Designing a nanobody against a stress-response A/B barrel domain-containing protein

The target, a stress-response A/B barrel domain-containing protein from Sordariomycetes: MATRIHRVTLFKIPKPEDQTKLIEQYKVLLATNSKDGKPYILSLTAGIAEQDQRSQGFTVVSKTEFASIDDMRYFDDECKAHQDVKAFVSKSLTVEGVMTVYFTPGVSGGASP

The starting nanobody, numbered sequentially along its chain: QVQLVESGGGLVQPGGRLRLSCAASGFTGEIKRIQWYRQSPGTERELVAAIRLDDGIADYGDSVKGRFTISRDNAKTTVYLEMNSLKPEDTATYYCSAILDMKIYWGRGTQVTVSS

Structure prediction before any mutation:
């Protein structure tokens, strides 16, 4: 089984209305992402952080999964749908911080229902 | 590489005025919005004002509405913050920032002191 590339971005977005707007942009990304005419993002989850003092001002998280490093680099550099999200963030939202990490799982699994 | 440089800070009397500048250099064609923040010792950073570089639409923090005005030059590489009716509560280090390609850039800050 090929191992996916996991990518997480955390945003410090203090205004609740901006947080909601970013989630709407991620819905568009989920619906419209394309590489060579086909959807290529294997999983996309985004949400507004619940209140927690450990969050250190981070308020929105997105997590994406890709089949390969090449697909993630395409996401980073070429994907039109992601470029639209990036442009929206830089033009329209008050953002005080952004952190991105990516990884291959060192451990993976979970309980079955 | 993108650089943001603030200037124009200083010491003023209450009721006075100052004009801050934020000069953007490097690959500035991609910057779409510039923001001013301020921070006093022991406090969190506070948004002061922001401006969209293409159309000039501005946003202001509640504590400075009516007293501060943000603008940009014709070349859209420098952003100004006109600060009028300054109060001791406006004393802070003022930073400009921008986001390019999901990366946030900060200037080094310029000090504004409103002394009485």
């Amino acid at each position: 089984m090929a191992t996916r590339i996991h990518r997480v971005t955390l945003f410090k977005i203090p205004k609740p209305e901006d947080q909601t707007k970013l989630i709407e942009q991620y819905k568009v990304l989920l619906a419209t992402n394309s590489k060579d005419g086909k959807p290529y993002i294997l999983s996309l989850t985004a949400g507004i952080a619940e209140q927690d003092q450990r969050s250190q001002g981070f308020t929105v998280v997105s997590k994406t999964e890709f089949a390969s490093i090449d697909d993630m680099r395409y996401f980073d550099d070429e994907c039109k749908a992601h470029q639209d999200v990036k442009a929206f963030v830089s033009k329209s939202l008050t953002v005080e911080g952004v952190m991105t990490v990516y990884f291959t799982p060192g451990v993976s699994g979970g309980a079955s229902p | 590489q993108v650089q943001l440089v603030e200037s124009g800070g200083g010491l003023v009397q209450p009721g006075g005025r100052l004009r801050l500048s934020c000069a953007a250099s490097g690959f500035t064609g991609e910057i779409k919005r510039i923001q001013w923040y301020r921070q006093s010792p022991g406090t969190e950073r506070e948004l002061v004002a922001a401006i969209r570089l293409d159309d000039g639409i501005a946003d202001y923090g509640d504590s400075v509405k009516g007293r501060f005005t943000i603008s940009r030059d014709n070349a859209k590489t420098t952003v100004y913050l006109e600060m009028n009716s300054l109060k001791p509560e406006d004393t802070a280090t003022y930073y400009c920032s921008a986001i390019l390609d999901m990366k946030i850039y900060w200037g080094r800050g310029t000090q504004v002191t409103v002394s009485s």

All structures and binding effects here are computed, so they are plausible estimates rather than measurements.

1. The starting nanobody is the first template, the design on which substitutions are made. I99G removes a CDR3 side chain that rests against target S90 and V95. Predicted affinity falls, and the template stays. Glycine only grazes S90, while binder I104 trades its contact with target E96 for V95 and V98. The isoleucine probably fills a space between the target's helix and the following loop that glycine leaves empty.

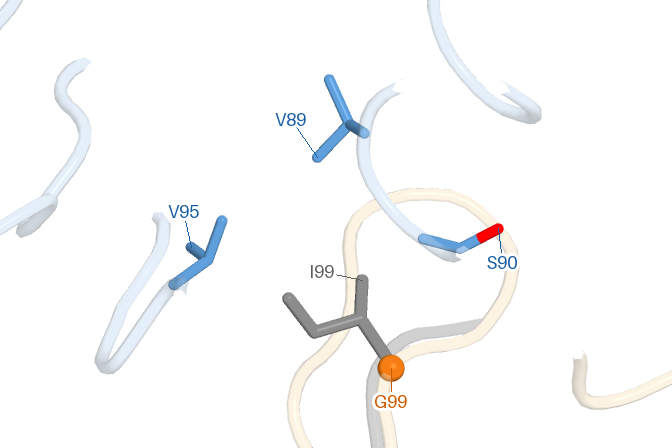
I99G beside target V89, S90 and V95, with the old side chain gray, the new one orange and target residues blue, as in all the close-ups. The close-ups each come from a single predicted structure, whose polar contacts are dashed; the text counts only contacts that most of the models share.

2. I104V shortens a CDR3 residue lying against E96 and G97 of a target strand. Relative to the template, it is predicted to favor complex formation, and this design becomes the template. Valine keeps both contacts and adds target V95, although binder M102 loses target V85. The smaller branched side chain may sit more comfortably against the strand.

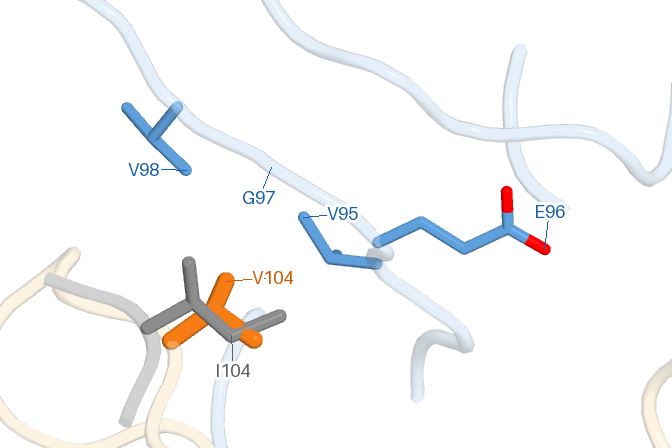
I104V with target V95, E96, G97 and V98.

3. D54F puts an aromatic ring in place of the CDR2 aspartate that forms a salt bridge with target K91. Judged against the template, it confers diminished binding in the model and is dropped. Phenylalanine finds no lasting contact, though binder R52 now leans on K91. The likely cost is a lost charge pair with no hydrophobic packing in return.

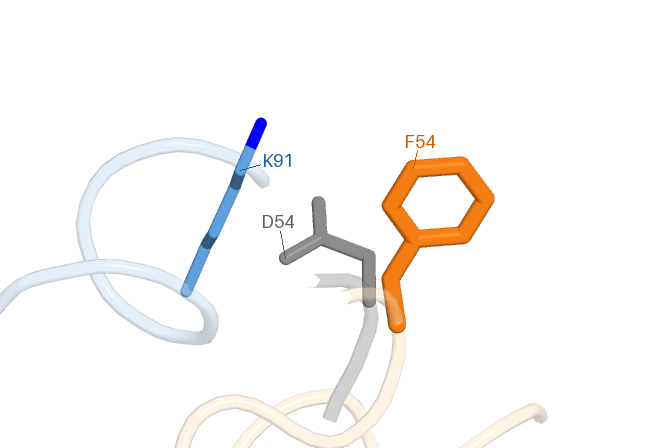
D54F with target K91.

4. E30D/K32L/R33L alters CDR1. Binder E30 has no stable contact, and K32 lies against target K91. R33 also touches K91, hydrogen-bonds to target T94 and the L93 backbone, and sits near the like charge of target K15. The variant is a better predicted binder and becomes the template. D30 stays free, L32 touches K91, and L33 touches K91 and S92. Elsewhere, binder Q35 and Y37 gain hydrogen bonds to the backbone of target V95 and E96, respectively, and binder R45 gains a salt bridge with E96. Removing positive charge near the target's lysines may let the nanobody settle more closely, but no single substitution can take the credit.

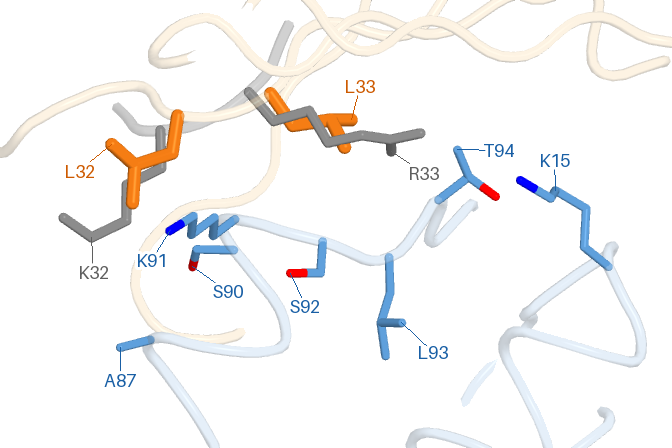
K32L and R33L with target K15, K91, S92, L93 and T94.

5. L33A trims the CDR1 leucine that lies on target K91 and S92. With this substitution, computed affinity falls, so leucine stays. Alanine retains only K91, and binder L32 picks up target A87 and S90. The polar links from binder Q35, Y37 and R45 to target V95 and E96 all disappear. Leucine's bulk therefore seems to help position the binder for contacts well beyond its own.

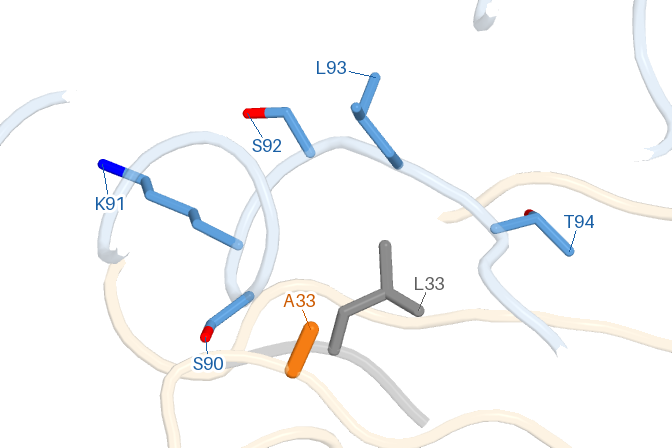
L33A with target S90, K91, S92, L93 and T94.

6. L32E introduces an acid where the CDR1 leucine touches target K91. Relative to the template, it is predicted to disfavor complex formation and is not kept. Glutamate still lies against K91 but forms no salt bridge with it. The contacts do little to explain the loss, which is a reminder that neighboring opposite charges do not necessarily pair.

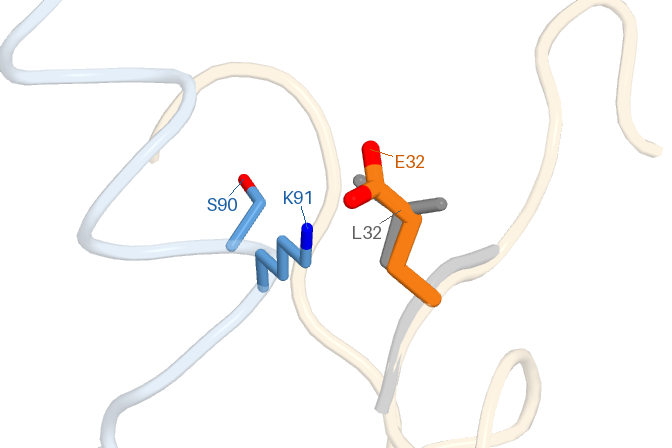
L32E with target S90 and K91.

7. L33F/A50R/R52P spans CDR1 and CDR2. Binder L33 rests on target K91 and S92, A50 just brushes target T94, and R52 sits near the like charge of K91. Judged against the template, the set confers greatly diminished predicted binding and is discarded. The model cannot place the binder reliably, so there are no new contacts to read. Phenylalanine and arginine may crowd the target, or proline may distort CDR2, but these possibilities cannot be separated.

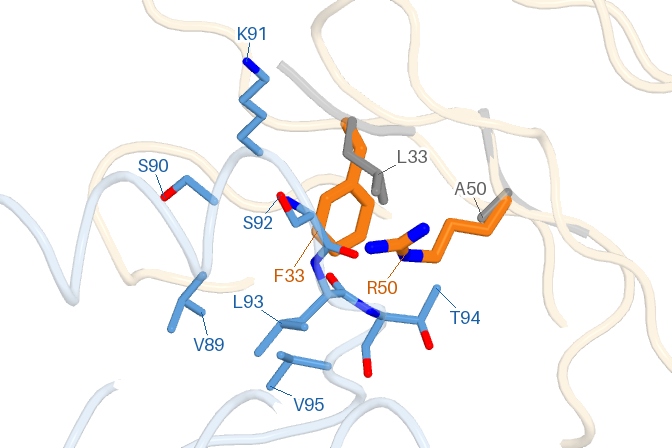
L33F and A50R, laid onto the template's pose, with target K91, S92, L93 and T94.

8. Q35Y replaces the CDR1 glutamine that touches target T94 and hydrogen-bonds to the V95 backbone. The variant is a much worse predicted binder than the template, which stays. Tyrosine keeps both interactions and adds a hydrogen bond to the target L93 backbone. However, binder Y37 and R45 lose their polar links to target E96, and binder L47 loses target K15. The ring probably satisfies its own partners at the expense of the surrounding fit.

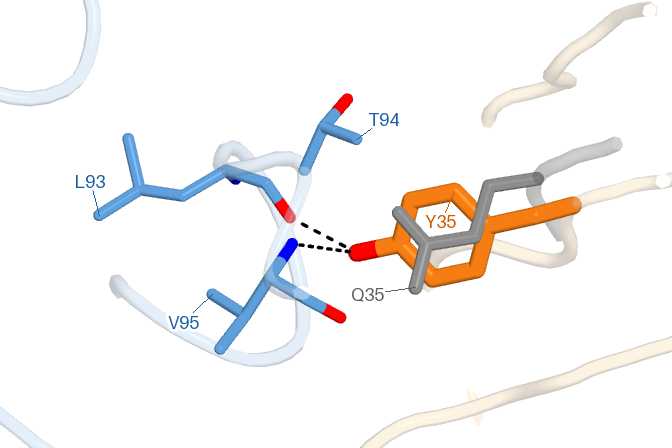
Q35Y with target L93, T94 and V95.

9. A50N/D54Y/I99Y changes CDR2 and CDR3. Binder A50 lightly touches target T94, and D54 pairs with target K91. I99 now contacts target V89, S90 and V95, and its backbone hydrogen-bonds to S90. Predicted affinity falls steeply, and the set is dropped. No dependable binding arrangement emerges. Losing the aspartate may contribute, as with D54F, but the added bulk at the other positions could matter too.

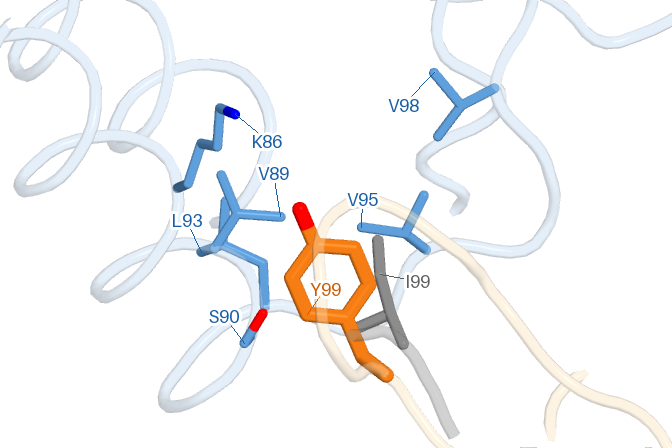
I99Y, laid onto the template's pose, with target V89, S90, L93 and V95.

10. I99F places a ring where the CDR3 isoleucine meets target V89, S90 and V95. Relative to the template, it appears in the model to disfavor complex formation, and isoleucine stays. Phenylalanine keeps these neighbors and reaches target V98, but the backbone hydrogen bond to S90 goes. Binder Y37 also loses its hydrogen bond to target E96, and binder M102 loses V89. Taken with I99G, this suggests a space suited to a medium-sized hydrophobic side chain.

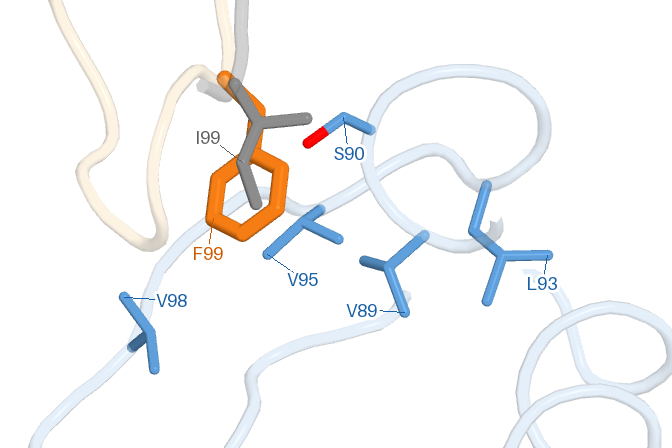
I99F with target V89, S90, V95 and V98.

11. Q35M exchanges the CDR1 amide, which touches target T94 and bonds to the V95 backbone, for a nonpolar chain of similar length. Judged against the template, it confers greatly diminished predicted binding and is set aside. Methionine still touches T94, but the hydrogen bond vanishes, along with the polar links from binder Y37 and R45 to target E96. Since tyrosine loses those same links, this position seems to need both hydrogen bonding and a slender shape.

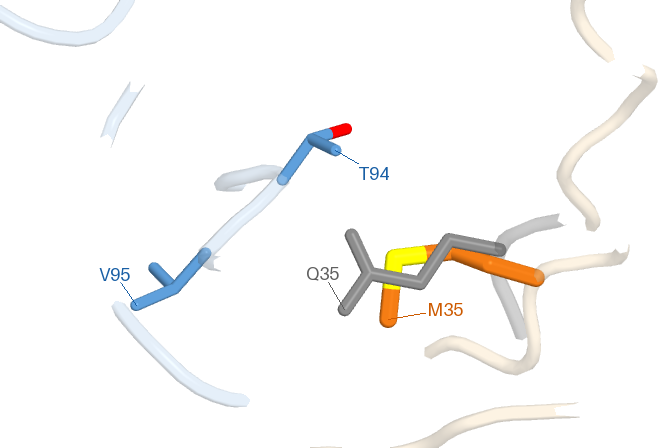
Q35M with target T94 and V95.

12. I99R brings a long, charged side chain to the CDR3 position bordered by target V89, S90 and V95. The variant is a far worse predicted binder than the template and is not retained. Its placement on the target is too uncertain to describe. Arginine is presumably both too large and too polar for a space lined by valines.

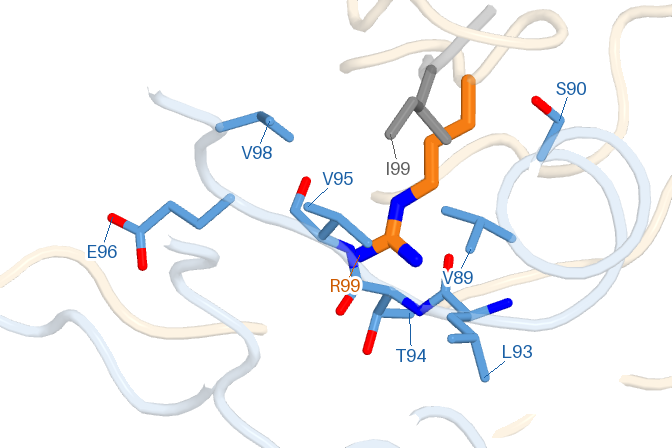
I99R, laid onto the template's pose, with target V89, S90, V95 and V98.

13. D101L removes the CDR3 aspartate that forms a salt bridge with target K86. Predicted affinity holds about steady, and the template is unchanged. Leucine only skims target K86 and S90, and binder L33 loses its contact with target K91. This salt bridge appears to add little, perhaps because pairing the charges barely repays the cost of taking them from water.

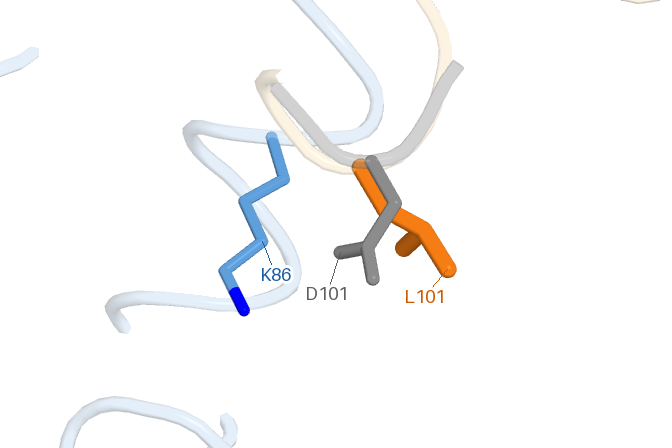
D101L with target K86.

14. Q35V/A50Q/V104H changes a residue in each CDR. Binder Q35 touches target T94 and bonds to the V95 backbone, A50 grazes T94, and V104 lies along target V95, E96 and G97. Relative to the template, the set is predicted to strongly disfavor complex formation, and it is dropped. The model settles on no trustworthy complex. Valine cannot supply the Q35 hydrogen bond, a plausible cause given Q35M, though glutamine and histidine may also crowd their sites.

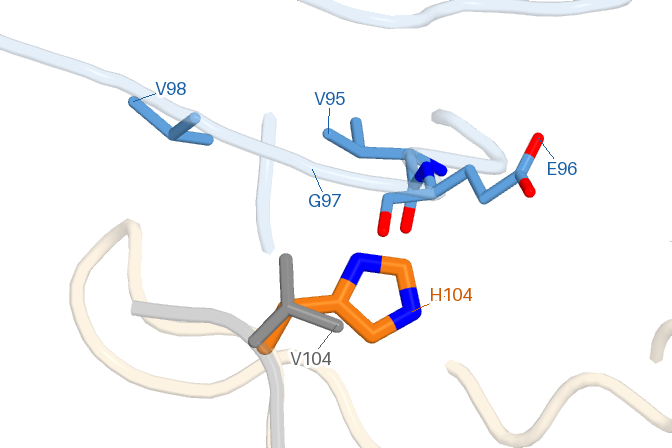
V104H, laid onto the template's pose, with target V95, E96, G97 and V98.

15. I57R changes a CDR2 residue that has no persistent contact with the target. Judged against the template, it confers improved predicted binding, and this design becomes the template. Arginine makes no lasting contact either. Elsewhere, binder I31 gains a backbone-to-backbone hydrogen bond with target K91, R52 meets target S92, and D54 adds packing against K91. Binder L33 gives up K91, and V104 gives up target V95. The benefit is presumably indirect, perhaps a small shift in the CDR loops, and the contacts do not show how it arises.

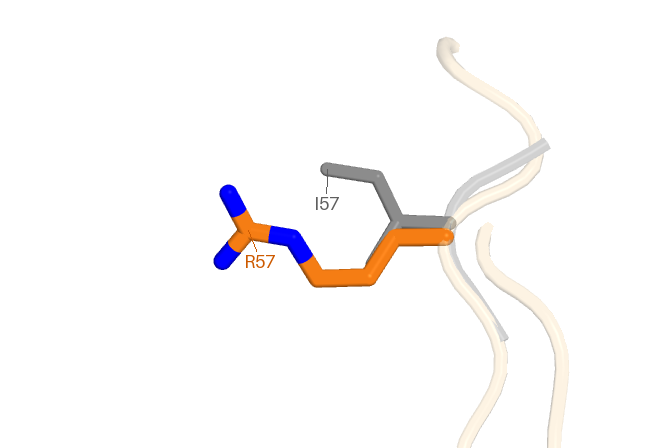
I57R, with no target residue close enough to be drawn.

16. L32P puts proline into CDR1, where leucine now only brushes target S90 and K91. The variant is a worse predicted binder than the template, so leucine remains. Proline rests on S90, binder D59 packs against target K15, and binder V104 regains target V95. However, the backbone hydrogen bond between binder I31 and K91 is lost. Proline's restricted geometry may keep the loop from presenting its backbone to the target.

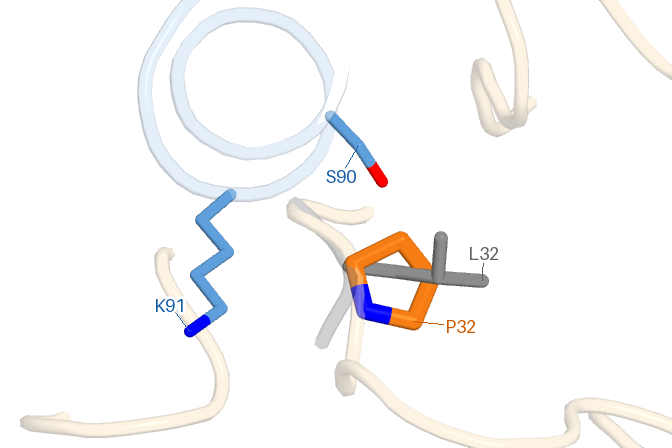
L32P with target S90 and K91.

17. L32D places a short acid at the same CDR1 position, in light contact with target S90 and K91. Predicted affinity falls sharply, and the template stays. Aspartate touches K91 without forming a salt bridge. Binder L33 and I99 gain packing on K91 and S90, respectively, but L33 loses target L93. The backbone hydrogen bonds from binder I31 to K91 and from L33 to S90 both disappear. With glutamate and proline also disfavored, leucine may matter more for supporting the loop than for its own contacts.

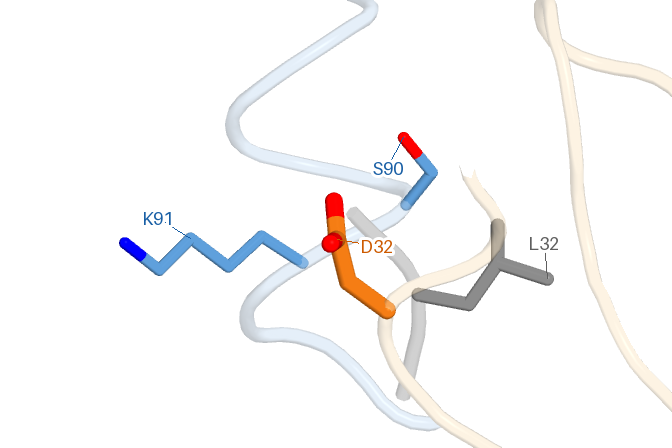
L32D with target S90 and K91.

18. D30N/R52Y/M102N again involves every CDR. Binder D30 grazes target K91, R52 lies on target S92, and M102 rests against target F11, K86 and V89. Relative to the template, the set is expected to strongly disfavor complex formation and is discarded. No reliable docking is found. Asparagine seems a poor substitute for methionine on a largely hydrophobic patch, but none of these substitutions is tested alone.

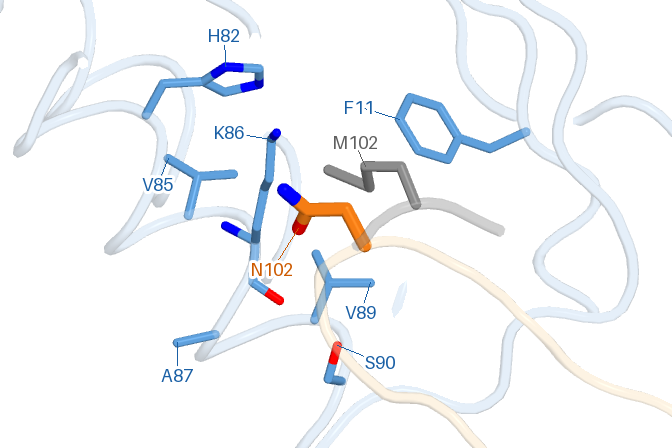
M102N, laid onto the template's pose, with target F11, V85, K86 and V89.

19. I31V/L33I/A50I exchanges aliphatic residues in CDR1 and CDR2. The backbones of binder I31 and L33 hydrogen-bond to those of target K91 and S90, respectively. L33 also lies on target S92, L93 and T94, and A50 brushes T94. Judged against the template, the set confers greatly diminished binding in the model and is dropped. The binder's position is left uncertain. Moving the branch point at 33 or adding bulk at 50 could spoil a close fit, though neither can be singled out.

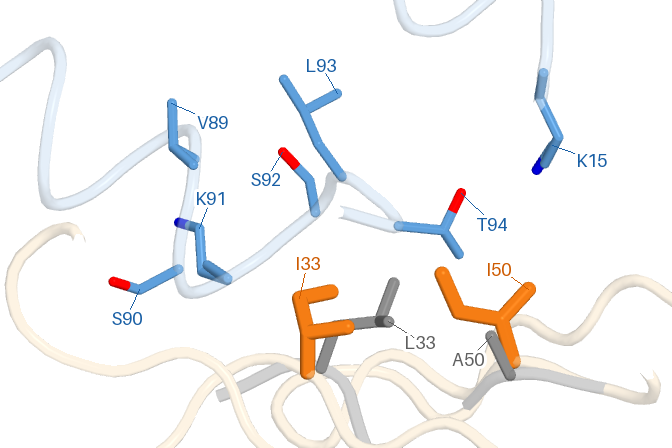
L33I and A50I, laid onto the template's pose, with target S90, K91, S92, L93 and T94.

The best design is the template from design 15, carrying E30D/K32L/R33L/I57R/I104V. It is predicted to bind far better than the starting nanobody, and its interface is modelled with confidence.

Its sequence: QVQLVESGGGLVQPGGRLRLSCAASGFTGDILLIQWYRQSPGTERELVAAIRLDDGRADYGDSVKGRFTISRDNAKTTVYLEMNSLKPEDTATYYCSAILDMKVYWGRGTQVTVSS

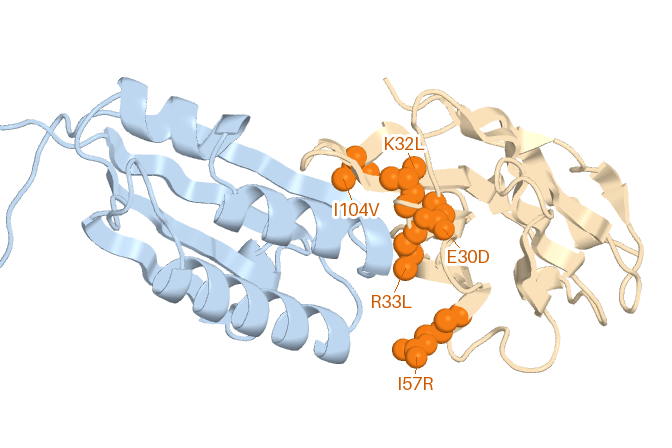
The whole final complex, with the target pale blue, the binder pale orange and the side chains that differ from the start as orange spheres.

The predictions favor a binder that follows the target from the helix at K86 to S92, through the L93 to V95 loop, and onto the strand at E96 and G97. Along the helix and loop, they favor leucines at binder positions 32 and 33, with the backbones of I31 and L33 bonded to target K91 and S90. Further along, they favor glutamine at 35, which bonds to the target V95 backbone while framework Y37 and R45 engage target E96.

In CDR3, the predictions favor moderate hydrophobic side chains: isoleucine at 99 against target V89 and V95, and valine at 104 against the strand. Binder M102 covers target F11 and V89, although its contribution is not isolated. Charges seem to matter unevenly. Binder D54 is worth keeping opposite target K91, the pairing of binder D101 with target K86 looks dispensable, and that of D59 with target K15 is untested. Arginine at 57 is favored without a steady contact of its own.

The predictions argue against acids or proline at binder position 32, alanine at 33, tyrosine or methionine at 35, phenylalanine at 54, and glycine, phenylalanine or arginine at 99. Enlarging A50 calls for caution, since every design that does so fares much worse, though always alongside other substitutions. Throughout, an extra local contact tends to be a poor trade when it disturbs the hydrogen bonds to the target's backbone.